User: What surface does this minibinder cover on its target, a bacterial protein annotated as Pyrrolo-quinoline quinone?

Target: MHFLTSKTKILTLAVILAVAGSVRADDWPQWLGPQRDGVWRETGVLDKFPKGGPKERWRMPIAGGYSGPAVADGRVYVSDRLLAEGAKNPDDPFKMSSVGGEERLWCFNEADGKVLWQKSYPCKYQLLYPAGPRATPTVAGGKVYLLGAMGDLHCYDAKTGADIWAKNFVTDKAYNAPVPLWGFAAHPLLDGDNLICLVGGEGSVVVAFDKNTGAEKWRQLSMESEQIGYAPPMIYTVGGVRQLIIWTPEAVNSLDPATGAVHWSQPFKLKANLSIPTPRLDGDKLFVTSFYNGAMMLQLGNENGKPSAKMLWKGKGRGESPEQTDTLHSIMPTPVIKDGYIYGVCSYGQLRCLKEADGSRGWEEL

Starting binder: SKKDGVVELREFTEKDTVFDVYDELKEAIGDHFSKEEIARFMFLAAVYFGLYPVLSSSGILFVADNRGKPELLAYDI

Computed backbone of the complex, before any changes:
Amino acid sequence: MHFLTSKTKILTLAVILAVAGSVRADDWPQWLGPQRDGVWRETGVLDKFPKGGPKERWRMPIAGGYSGPAVADGRVYVSDRLLAEGAKNPDDPFKMSSVGGEERLWCFNEADGKVLWQKSYPCKYQLLYPAGPRATPTVAGGKVYLLGAMGDLHCYDAKTGADIWAKNFVTDKAYNAPVPLWGFAAHPLLDGDNLICLVGGEGSVVVAFDKNTGAEKWRQLSMESEQIGYAPPMIYTVGGVRQLIIWTPEAVNSLDPATGAVHWSQPFKLKANLSIPTPRLDGDKLFVTSFYNGAMMLQLGNENGKPSAKMLWKGKGRGESPEQTDTLHSIMPTPVIKDGYIYGVCSYGQLRCLKEADGSRGWEEL
Amino acid sequence: SKKDGVVELREFTEKDTVFDVYDELKEAIGDHFSKEEIARFMFLAAVYFGLYPVLSSSGILFVADNRGKPELLAYDI
């Protein structure tokens, strides 16, 4: 069973000094936090929570969905899906049954949970796991970006919710993107003025949009399959060179984030198109893990200004049952790499520790 | 992990919170990590509930499903 019966120079200097007195890790504006690495940098975390957990400050009802919240500037952003009046999703999330409804973005006051604003748009689902959106809101530069499960991409004013721009990957003739079986789930990545998304369609598996206008800046990658996968774009710097990692069900790809030019591709064909967990870097080693095909470790490099990758090891990829797995066979959880070890949750919920160097087990819990 | 590299976790139920799972993980693997590092395993605790807890200066926030009624929850730290 299963896992889941988000300025002048003088003024800038004064603000920097004041912010330096306040720990900057107090926001969580995107998937995996302010540095997109899943690290909590706050101090004072309890050694053990009291029975029943810490004190609840507030709670607010919302509708269905799979995304987590984002927090920035005293505001909490959460997406959900309100079903059409009288509509009901099937009890089995693996049944392809669609109903009408809307996707929503909430903005709550962080201190007390009061609604500051809400936005919505109509959205009929045609996908598995139909409870709601799966991409975490991304907040930066006074804007919030929301990717819906059916390919709606919205940019709103972060303070007021005012519409700035919007598009839909599926209905836009430039892409005609197929809807992935589990919907659009790859968390958008901001890089400078670029908002980088998995989109789909011929030549447009990944697209960089201008974050302020939504206009396309570049597009890249084609696939044999229409299923683009679900892994978020990640940018990693190795040897002074930035590599945009785009993991599709057919390959791990590295692109120039400024232009979309392909640096290298490492074939990794995945059963059921399950490129899902966020690719992780430790030093110069890039780790990916998949439910049916297991894990792969690449050593990233820079060879005379050319970004490169070399496979260090790969699991046998025999399947998902406990006796078939080696290395790590995660479906959704993002792994943690620390001090030469990889920690993750394997296919059937086994907590597993691997040696980073060769993917062999350090220990395992079921 | 102490004995042969194996530490067994108990079976979690709907009565357990994400905080109970975090405490169990910390007890099971805390010998391998500092106090600050163990907080990084809240993502692993989220697996059992499909949660993505986040930490801000004002507390811990996540979305949880309360018997078919999803809620945004905020807790002190």

Expert: It covers mostly strands and loops from both ends of the target chain, including hydrophobic Phe49, Trp58 and Tyr343 and charged Arg57 and Lys338. Every structure and binding outcome here comes from prediction rather than measurement.

User: True or false: V7L would cost the binder some binding.

Expert: False; predicted binding is retained. In the binder's first strand, Val7 only grazes target Glu365, whereas leucine reaches target Leu351 and Trp363. The added packing brings no clear benefit, so the start remains the running best.

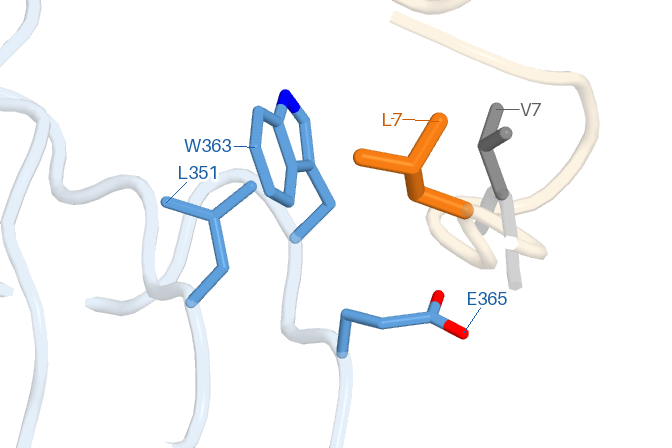
V7L, with the old side chain gray, the new one orange, and target Leu351, Trp363 and Glu365 blue. Here and below, any dashes link polar atoms that lie close in one sampled model; the text follows the consensus of the predictions, so the two can differ.

User: What happens to binding if we go with L72D?

Expert: It is predicted to weaken. Leu72, in the binder's fourth strand, nestles among target Trp58, Pro69, Val76, Val78 and Phe108. The variant has no reliable pose, but burying a charge in that oily pocket is probably costly.

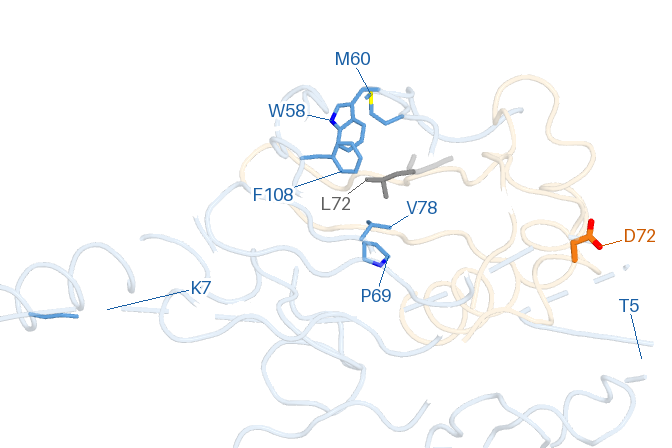
L72D laid onto the earlier pose, near target Trp58, Pro69, Val78 and Phe108.

User: Which direction does binding move with F19S?

Expert: Downward, in the prediction. Phe19, in the binder's first helix, lies against target Phe49, Gly53 and Pro54. The variant cannot be placed confidently; small, polar serine presumably cannot replace the ring's packing.

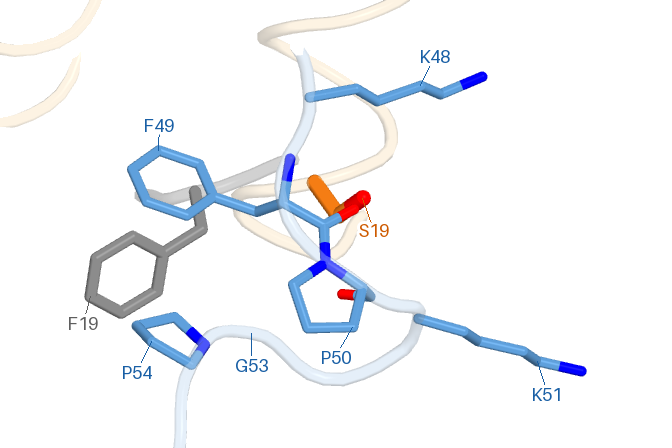
F19S laid onto the earlier pose, near target Phe49, Gly53 and Pro54.

User: How would you describe the impact of E37D?

Expert: Negligible, as modelled. Either acid on the binder's second helix forms a salt bridge with target Lys338, suggesting that the shorter reach suffices. The edit is not kept.

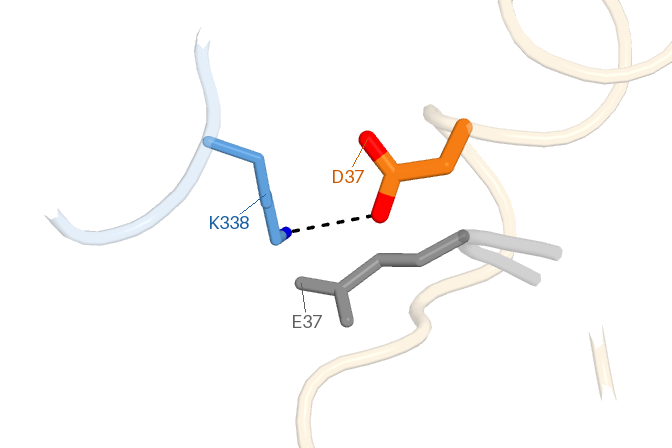
E37D beside target Lys338.

User: Evaluate A45S against the running best.

Expert: It is predicted to outperform it by far. Ala45, in the binder's second helix, has no steady target contact, and serine only brushes target Pro333 and Val345. The pose shifts, however: binder Val7 gains a backbone hydrogen bond with target Leu351, and binder Val6 meets target Arg352, while some other contacts disappear. That rearrangement may be responsible, since serine's own contacts explain little. This becomes the running best.

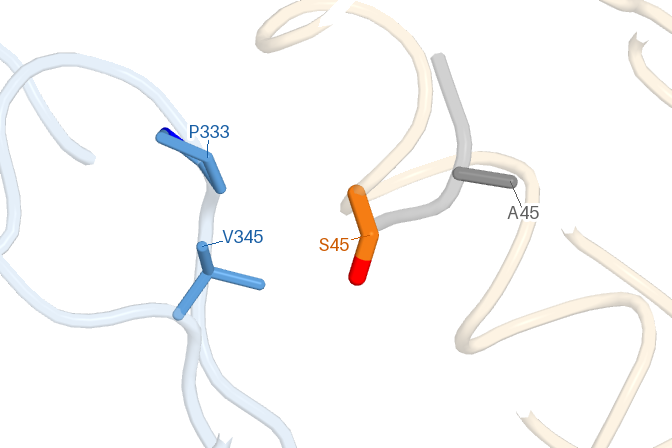
A45S near target Pro333 and Val345, with the old binder laid onto the new pose.

User: True or false: adding F33D+E36F would cost some binding.

Expert: True, and the predicted loss is large. The binder's loop residue Phe33 rests on target Lys338 and Tyr343, while aspartate finds no steady partner. Binder position 36 trades target Thr43 for Lys338, and the pose shifts. Losing the loop's ring may hurt, but neither edit is tested alone.

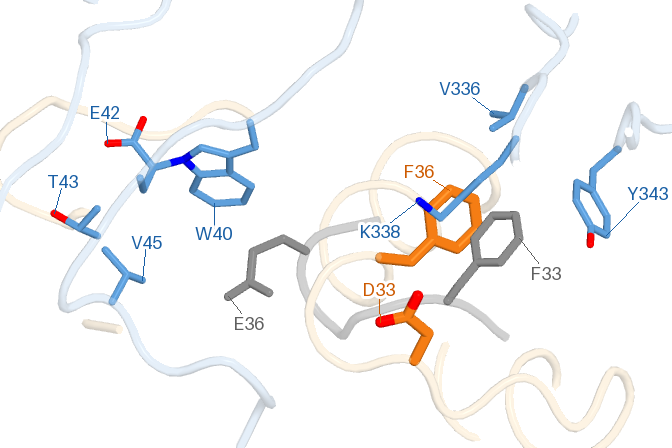
F33D+E36F with target Thr43, Lys338 and Tyr343.

User: What happens if we go with Y75M?

Expert: Predicted binding gets much weaker. Tyr75, in the binder's fourth strand, leans on target Pro54 and Glu56. No dependable pose emerges with methionine, whose flexible chain may be a poor substitute for a flat ring against proline.

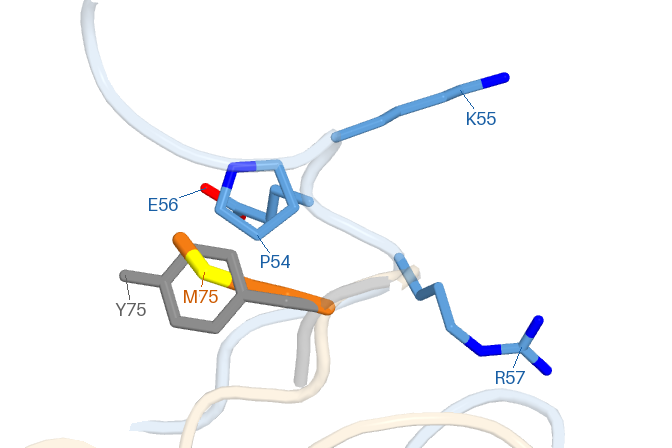
Y75M with target Pro54, Lys55, Glu56 and Arg57.

User: Which direction does binding move with L44V+L72Y?

Expert: Sharply downward, as computed. Binder Leu44 touches target Thr334 from the second helix, and binder Leu72 fills the pocket around target Trp58 and Phe108. The variant's placement is uncertain. Tyrosine may be too bulky and polar for the pocket, though the shorter valine could also contribute.

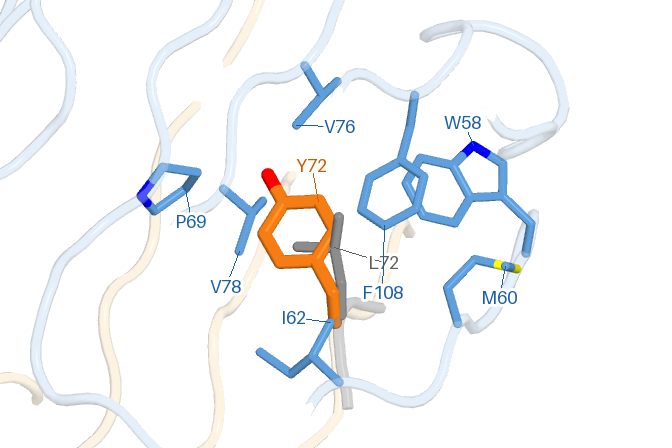
L72Y among target Trp58, Ile62, Val78 and Phe108.

User: How would you describe the impact of Y52F+I60T?

Expert: Negative, the prediction suggests. In the binder's second strand, either ring at position 52 covers target Tyr66, Ser67 and Gly68. In its third, Ile60 contacts target Arg57 and Glu110; threonine hydrogen-bonds to the arginine but leaves the glutamate. Binder Tyr22 and Lys35 also lose target Val45. The edits' effects cannot be separated.

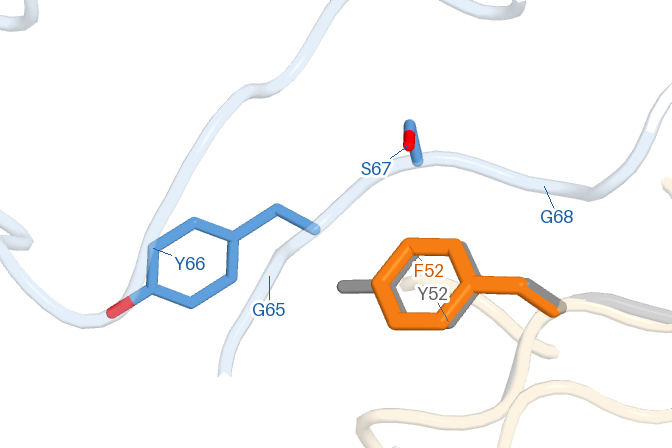
Y52F against target Gly65, Tyr66, Ser67 and Gly68.

User: Evaluate K35D against the running best.

Expert: It is expected to roughly match it. Lys35, in the binder's second helix, forms a salt bridge with target Asp47 and a hydrogen bond to the backbone of target Val45. Aspartate merely skims target Leu46 and Asp47, so those bonds appear dispensable. The running best still carries only A45S.

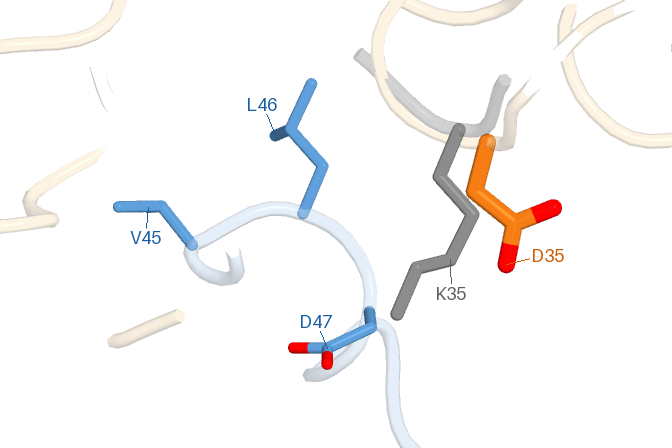
K35D near target Val45, Leu46 and Asp47.

User: True or false: L55E would cost some binding.

Expert: True, predicted binding drops. Both side chains reach target Trp40 from the binder's second strand, but with glutamate the pose shifts and contacts with target Val39, Gly344 and Met332 are lost. A charge probably suits that aromatic surface less than leucine does.

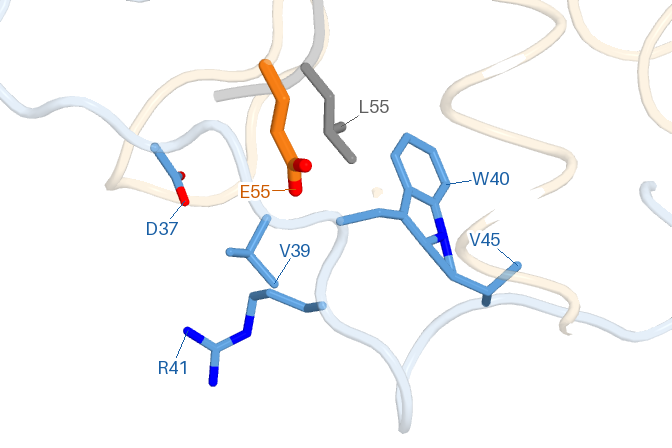
L55E with target Val39, Trp40 and Arg41.

User: What happens if we go with V54L?

Expert: Modelled binding gets far weaker. Val54, in the binder's second strand, fits against target Trp28 and Pro69, whereas leucine makes only glancing contact despite being larger. Compact, beta-branched valine plausibly suits both the strand and the available space better.

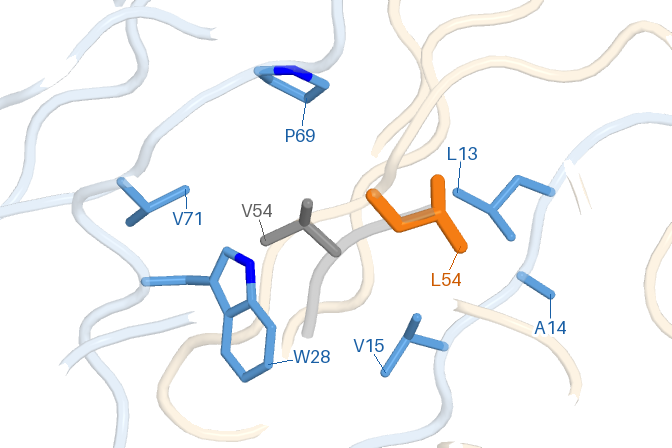
V54L near target Val15, Trp28 and Pro69.

User: Which direction does binding move with V47P+S57E?

Expert: Upward, by prediction. In the binder's second helix, Val47 contacts target Met332 and Pro333, while proline only grazes the methionine. Binder loop residue Ser57 touches target Glu42; glutamate extends to target Ala25, Asp26 and Trp40 too, despite Glu42's like charge. Binder Gly5 also gains a backbone hydrogen bond with target Cys353. Broader contact may outweigh the repulsion, but neither edit can take sole credit. Both join the running best.

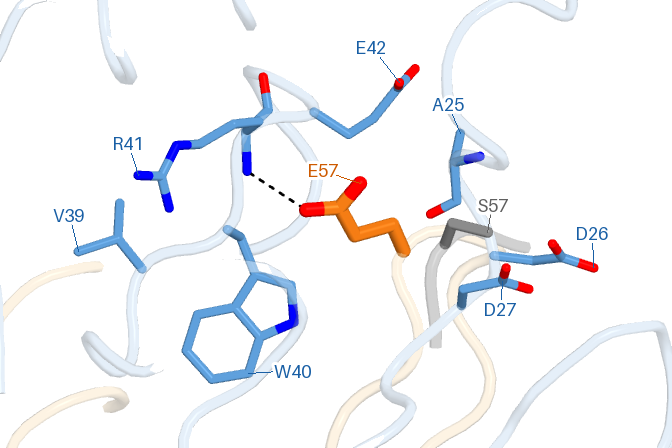
S57E with target Ala25, Asp26, Trp40 and Glu42.

User: How would you describe the impact of F62Y?

Expert: Negative, as computed. Phe62, in the binder's third strand, sits among target Trp58, Val71, Val76 and Glu110. Tyrosine keeps these neighbours and hydrogen-bonds to the glutamate, which may not repay the cost of stripping water from its hydroxyl.

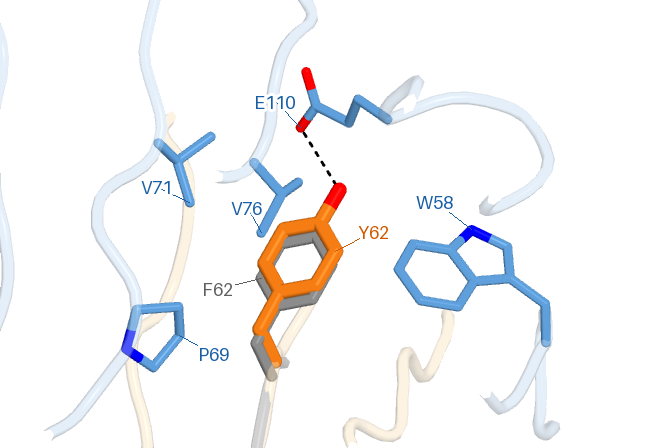
F62Y among target Trp58, Val71, Val76 and Glu110.

User: Which design is best overall?

Expert: The one carrying A45S+V47P+S57E, predicted to bind far better than the start, with a confidently modelled interface: SKKDGVVELREFTEKDTVFDVYDELKEAIGDHFSKEEIARFMFLSAPYFGLYPVLSESGILFVADNRGKPELLAYDI

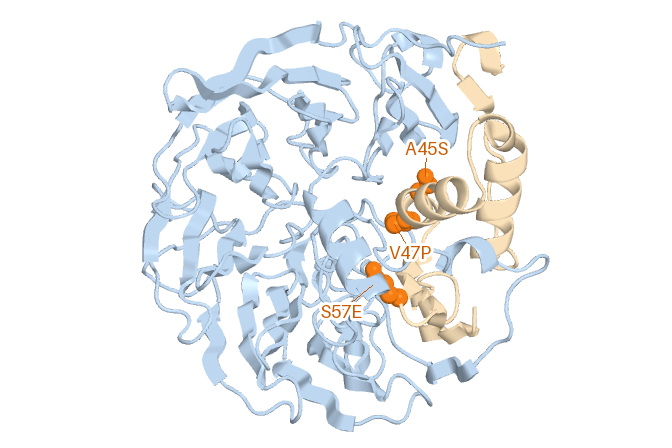
The final complex, with the target pale blue, the binder pale orange, and the side chains changed by A45S+V47P+S57E as orange spheres.

User: What does this target want from a binder?

Expert: The predictions favor closely fitted hydrophobic side chains: binder Leu72 and Phe62 around target Trp58, binder Val54 against target Trp28 and Pro69, and binder Leu55 on target Trp40. They also favor rings at binder positions 19 and 75, beside target Pro54, and possibly at binder position 33. The binder's first and fourth strands hydrogen-bond to the target's backbone.

On the binder, Ser45 is preferred, as are Pro47 and Glu57 together, while positions 7, 35 and 37 tolerate the edits tried. The predictions argue against acids at 55 or 72, a hydroxyl on the ring at 62, and enlarging Val54 to leucine.